Client: The target is a CBS domain-containing protein from Nocardia.

Target sequence: MTTAMLPPPPIHHPLEIPQHAVGVIHRVRDAVRALPAPTLPRDMLAATTVGDLAFTHVIDARTLAVVARKDRHIQPIAAMITEHLLGVTATVVGSAIMVTLR

Starting minibinder: MDDEEERRRKRRILREMMRQEIRRFKRFVKERDDGEDSPAKEKRYEEMFEMIRKYFEKKMAAL

Structure prediction before any mutation:
Amino acid sequence: MTTAMLPPPPIHHPLEIPQHAVGVIHRVRDAVRALPAPTLPRDMLAATTVGDLAFTHVIDARTLAVVARKDRHIQPIAAMITEHLLGVTATVVGSAIMVTLR
Amino acid sequence: MDDEEERRRKRRILREMMRQEIRRFKRFVKERDDGEDSPAKEKRYEEMFEMIRKYFEKKMAAL
Repeated sequence: MTTAMLPPPPIHHPLEIPQHAVGVIHRVRDAVRALPAPTLPRDMLAATTVGDLAFTHVIDARTLAVVARKDRHIQPIAAMITEHLLGVTATVVGSAIMVTLR
Repeated sequence: MDDEEERRRKRRILREMMRQEIRRFKRFVKERDDGEDSPAKEKRYEEMFEMIRKYFEKKMAAL
């Protein structure tokens, strides 16, 4: 059950906290943050990555919440996640993009 | 070794991590501020604070 779903080896960061679900979902969080910013031709906000436009927070072992600075950035960011990250789904729920491991 | 003391230590560490995440979120808000202060923006940020808090509360409850 849990062994069949094990991600890469547990993260051995200096954090001594029992974050047993730190592995894959935190790697996905970092990958989402590092994605290139979507093209936003009508915005004056200069951004290089998705992390410049949105805050990404881990909800549980399989899910991230990604909250954009502006509502109009939500759909472009969700598209970037869907197009560039394999093995996840990105669903807009209210003001957040819920990124879930498949 | 004292099991209650270890749980208190882990809880303290989780609270520190929560504070760091909140600080990171506040920095995120300030770094790219587009100058708008509105009730809708404040509500959106309160929802993000709540998501962060719930994550760490869930982790602390599992100790």

Consultant: All structures and outcomes here are computed predictions rather than measurements, and real binding may differ.

Client: Is binding preserved in the candidate with binder substitutions I13M, F28I and I52M?

Consultant: No, predicted binding is reduced against the reference, meaning the best design so far, here the starting one. In the binder's first helix, F28 lies against target L53, A54, F55 and R69, while I13 has no steady contact. In its second helix, I52 touches target H57. The candidate has no reliable placement. Losing the broad aromatic ring may matter, but the three substitutions can't be separated.

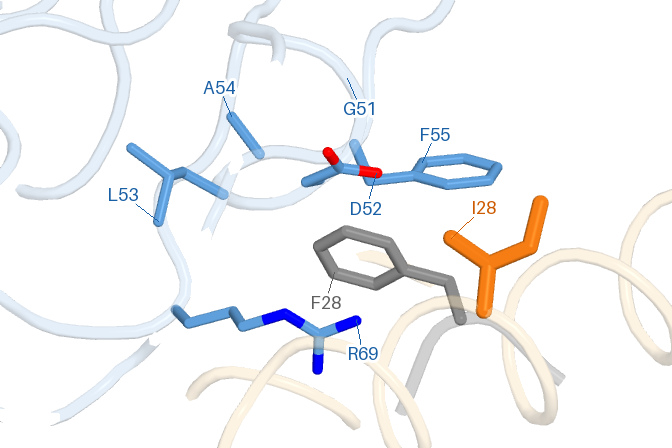
F28I overlaid on the reference pose, with the old side chain gray, the new one orange, and target residues including L53, F55 and R69 blue. The close-ups each come from a single predicted structure, whose polar contacts are dashed; the description keeps to bonds found in a majority of the models.

Client: How would you categorise F25H: affinity-enhancing, affinity-reducing or affinity-neutral?

Consultant: Affinity-reducing, by prediction. Binder F25, in the first helix, rests against target F55, and with histidine the binding position becomes uncertain. A smaller, more polar ring is probably a poorer partner for that hydrophobic side chain.

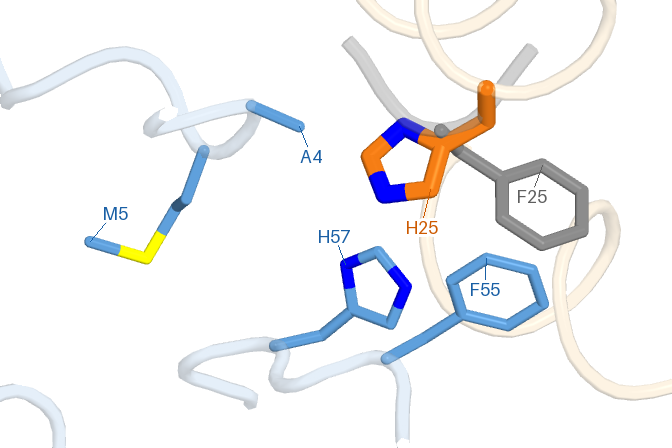
F25H with target A4, M5, F55 and H57.

Client: Can you tell me whether R32A, K41E and M48F together damage the interface?

Consultant: Predicted binding likely holds, and the reference stays. In it, binder R32 forms a salt bridge with target D52, binder M48 nestles against target F55 and V67, and binder K41 has no steady partner. The candidate's placement is doubtful, so I can't tell harmless substitutions from ones that cancel out.

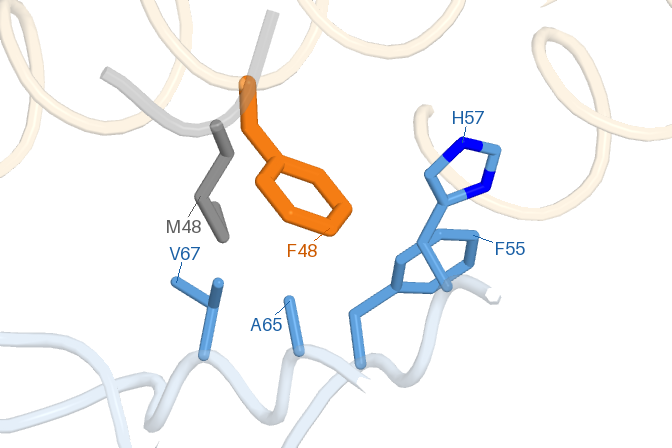
M48F with target F55, H57, A65 and V67.

Client: Does the F28R candidate preserve binding?

Consultant: No, binding is expected to weaken, and no dependable pose emerges. Arginine would bring a positive charge to the largely hydrophobic patch at target L53, A54 and F55, next to the target's own positive R69, which plausibly explains the loss.

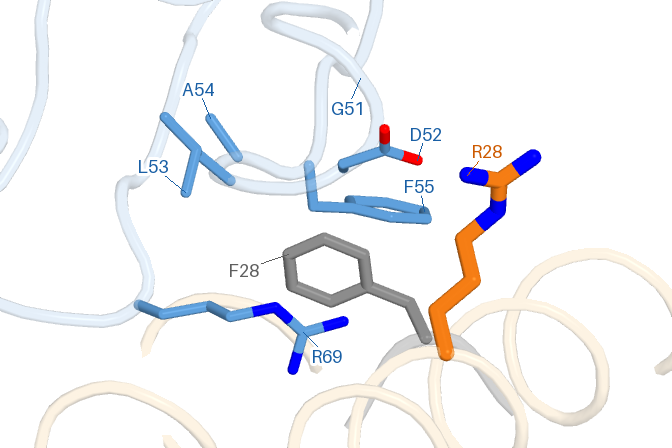
F28R overlaid on the reference pose, with target L53, A54, F55 and R69.

Client: Which category fits K10R, M48G and I52L together?

Consultant: Affinity-reducing in the model, with no clear docking position. Binder K10 has no steady contact, but binder M48 and I52 cover target F55, V67 and H57. Glycine removes a side chain and tends to loosen helices, so I suspect M48G, though it isn't isolated.

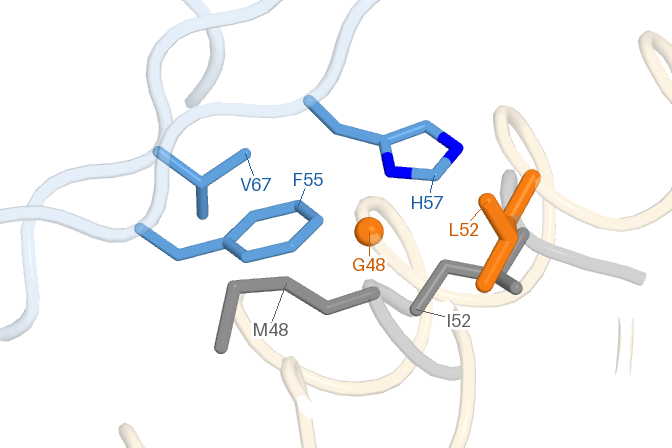
M48G and I52L with target F55, H57 and V67.

Client: Would K41E alone damage the interface?

Consultant: No, it is predicted to benefit binding, and this candidate becomes the reference. Where lysine has no steady contact, E41 in the binder's second helix forms a salt bridge with target K70 and a hydrogen bond to the backbone of target D71, despite that residue's like charge. Target R69 also gains salt bridges from binder D33 and D37 and a hydrogen bond with binder V29's backbone. The charge reversal seems to settle the binder against this positive target loop.

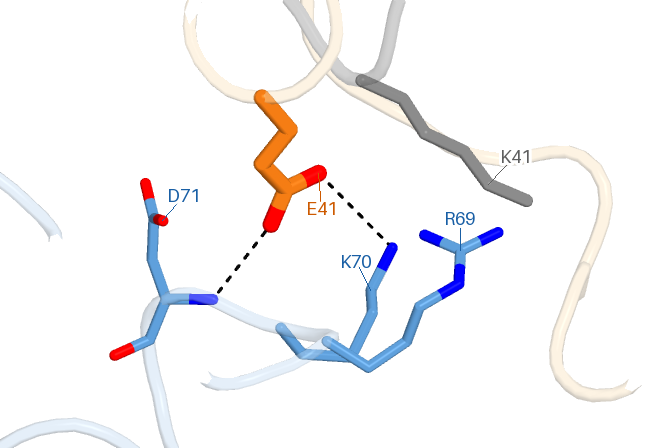
K41E with target R69, K70 and D71.

Client: Is binding preserved when F28M is added to that reference?

Consultant: No, predicted binding is greatly reduced, with no trustworthy pose. Methionine is hydrophobic, but its flexible chain probably can't cover target L53, A54, F55 and R69 as a flat ring does.

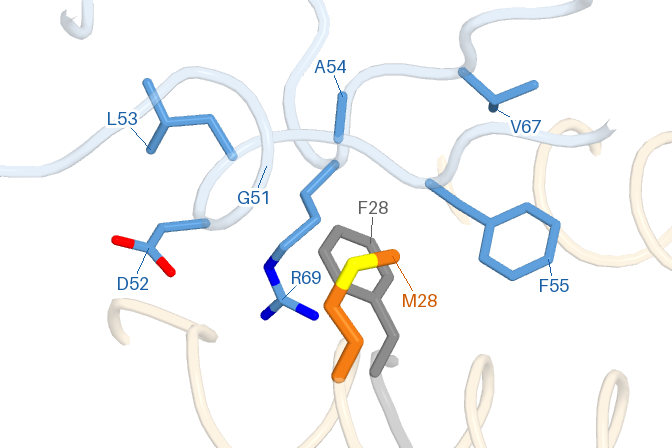
F28M with target L53, A54, F55 and R69.

Client: How would you classify E41R?

Consultant: As strongly affinity-reducing in the prediction. Arginine can't keep the salt bridge to target K70 and would presumably be repelled there, although the candidate's own contacts are unresolved.

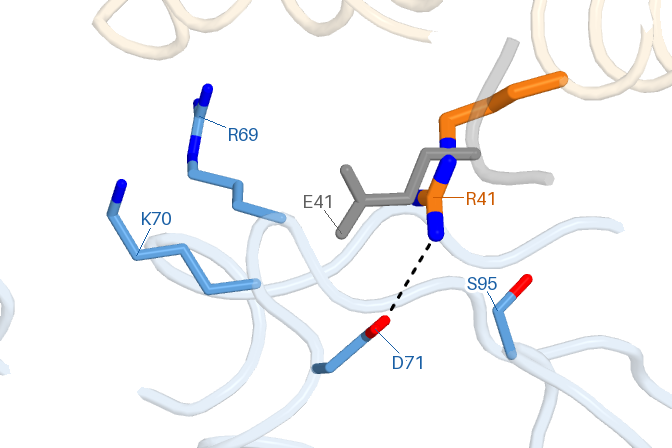
E41R with target R69, K70, D71 and S95.

Client: Do I22L, F28W and E41K together harm the interface?

Consultant: Yes, modelled binding suffers badly, and the placement is unreliable. E41K removes the acid that pairs with target K70, and tryptophan may be too bulky for the site beside target F55. Binder I22 has no steady contact to lose. No single substitution can take the blame.

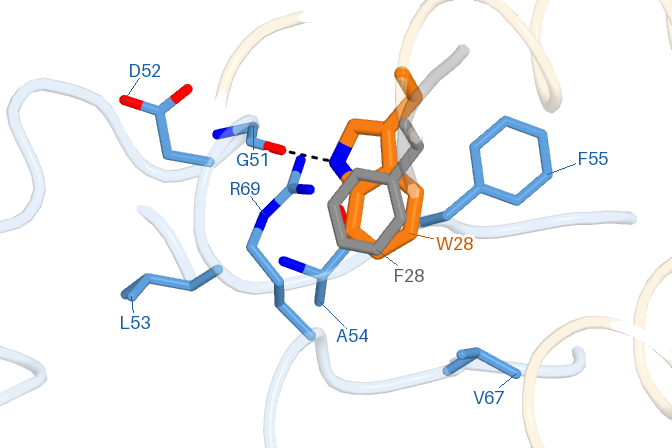
F28W with target L53, A54, F55 and R69.

Client: Does binding survive R9M?

Consultant: It is predicted to fall sharply. R9, early in the binder's first helix, makes no steady target contact, and the candidate can't be placed with confidence. The contacts don't explain this result.

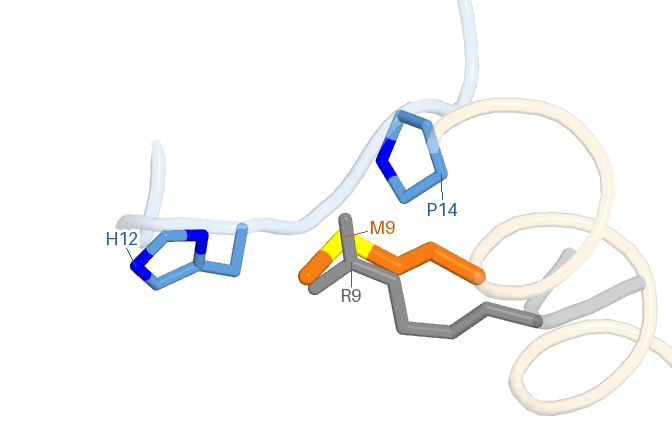
R9M with target H12 and P14.

Client: Is D34S enhancing, reducing or neutral for affinity?

Consultant: Strongly reducing, as computed. D34, in the loop between the binder's helices, forms a salt bridge with target K70. The candidate has no settled pose, but serine lacks the charge, which suggests that binder E41 doesn't make this second bridge redundant.

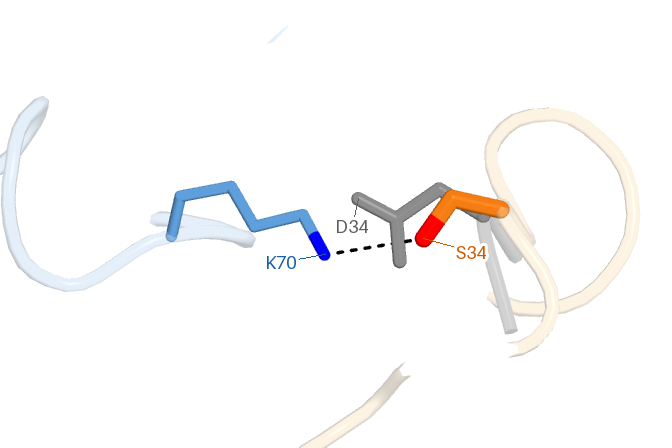
D34S with target K70.

Client: Could you say whether E41I damages the interface?

Consultant: Yes, binding is expected to suffer greatly, with the pose left uncertain. Isoleucine can replace neither the salt bridge to target K70 nor the side-chain hydrogen bond to target D71's backbone. Merely avoiding positive charge here appears insufficient.

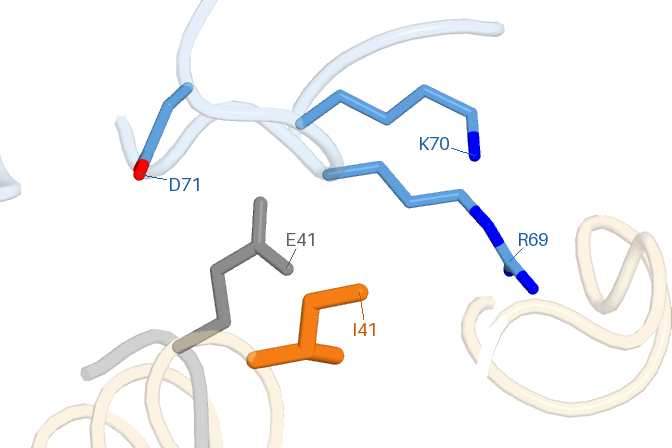
E41I with target R69, K70 and D71.

Client: Is binding retained with L14Y, F25M and R44Y?

Consultant: No, it drops steeply in the model. In the reference, binder L14 touches target I17, binder F25 meets target F55, and binder R44 forms a salt bridge with target D71 and a hydrogen bond with target S95. Tyrosine can't keep that bridge, but with three substitutions and no credible pose, the cause stays open.

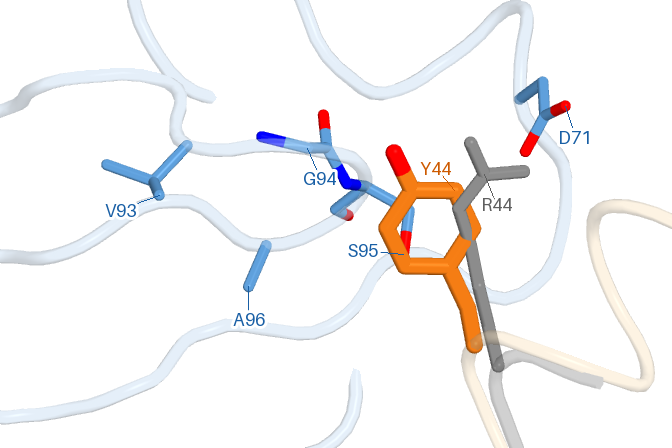
R44Y overlaid on the reference pose, with target D71, G94 and S95.

Client: What category does F25I fall into?

Consultant: Strongly affinity-reducing, by prediction, and its contacts can't be read reliably. Isoleucine is hydrophobic but branched and shorter. Taken with F25H, this suggests that target F55 favors a partner here that is both aromatic and nonpolar.

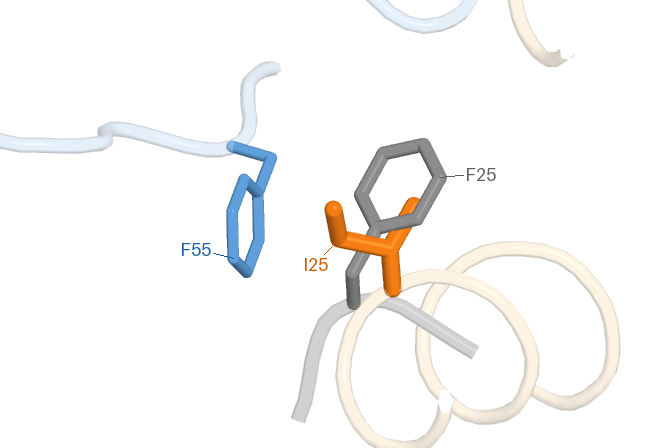
F25I with target F55.

Client: Would R24E, R44K and Y45H together hurt the interface?

Consultant: No, they are predicted to benefit binding, and all three carry forward into the new reference. Binder E24 still touches target F55, without the old arginine's like charge near target R29 and R33. Binder K44 keeps the salt bridge to target D71, rests against target V67 and S95, and trades a hydrogen bond with S95 for one with target A68's backbone. Binder H45 only grazes target R69, giving up the tyrosine's hydrogen bonds to it. Relieved repulsion is a plausible reason for the gain, but no substitution is isolated.

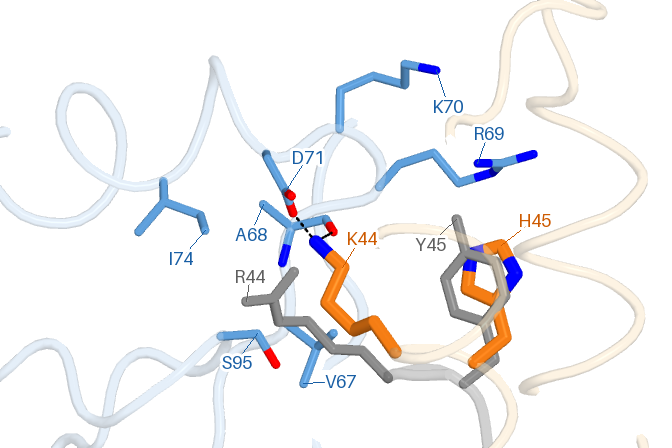
R44K and Y45H with target V67, A68, R69, D71 and S95.

Client: Is binding preserved in the D33P candidate?

Consultant: No, predicted binding is much reduced. Proline still touches target R69, but the aspartate's salt bridge is gone and the pose shifts. Binder V29 loses its hydrogen bond to target R69, and binder R32 lets go of target D52. New contacts from binder F28's backbone to target R69 and binder I52 to target F55 apparently don't compensate. Both lost charge and a stiffer binder loop may contribute.

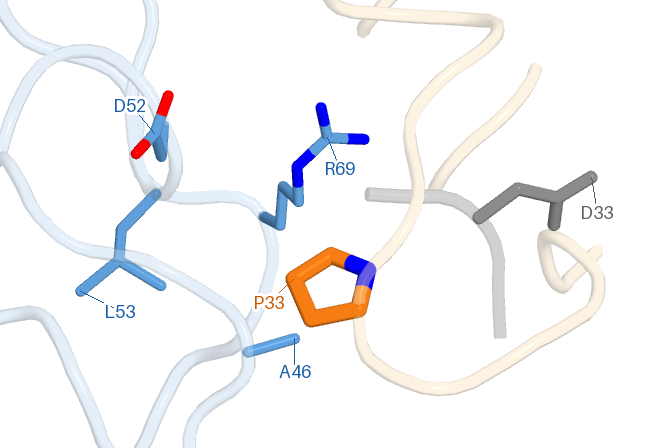
D33P with target D52, L53 and R69, the old binder overlaid on the new pose.

Client: How would you categorise Y55S?

Consultant: Affinity-enhancing in the prediction, so it becomes the reference. In the binder's second helix, tyrosine lies along target H57, V58 and I59, while serine hydrogen-bonds to H57 and still touches I59. Binder F56 now reaches target H57, and hydrogen bonds appear from binder E47 to target S95 and binder K59 to target I59's backbone. The smaller side chain may let the helix sit closer to this strand.

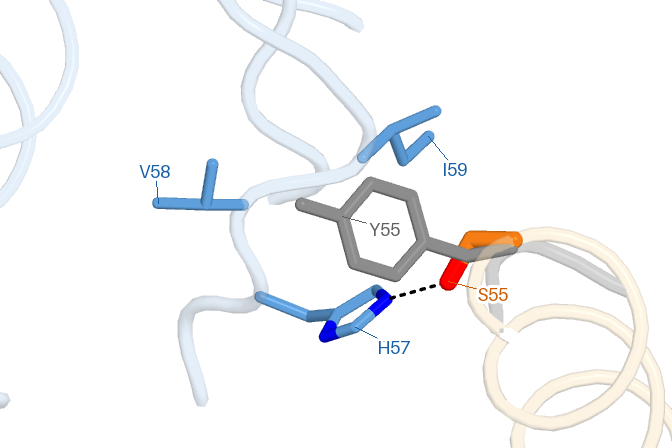
Y55S with target H57, V58 and I59, the old binder overlaid on the new pose.

Client: Which design is best overall?

Consultant: The one carrying R24E, K41E, R44K, Y45H and Y55S. Its interface is confidently modelled, and it is predicted to bind far better than the start.

Final sequence: MDDEEERRRKRRILREMMRQEIREFKRFVKERDDGEDSPAEEKKHEEMFEMIRKSFEKKMAAL

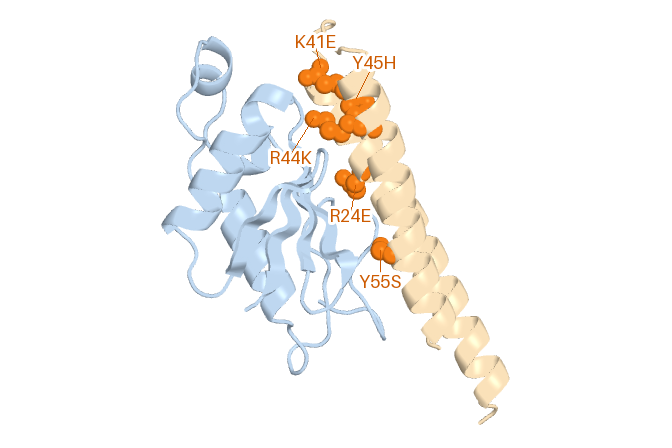
The final complex, with the target pale blue, the binder pale orange, and side chains that differ from the start as orange spheres.

Client: What does this target want from a binder?

Consultant: The predictions favor a hydrophobic center around target F55, with phenylalanine at binder positions 25 and 28, where every replacement tried fares worse. Binder E21, M48 and I52 extend that surface over target H57, though their individual importance is untested.

They also favor acids at binder positions 33, 34 and 41, joined by D37, facing target R69 and K70. A small polar serine suits binder position 55. Glutamate at binder position 24 and lysine at 44, the latter pairing with target D71, are favored as part of a combination with Y45H.

They argue against replacing either central phenylalanine, removing the binder's loop acids at 33 and 34, or putting a positive or hydrophobic side chain at 41. They also favor keeping binder R9, so a residue without a steady contact isn't automatically free to change.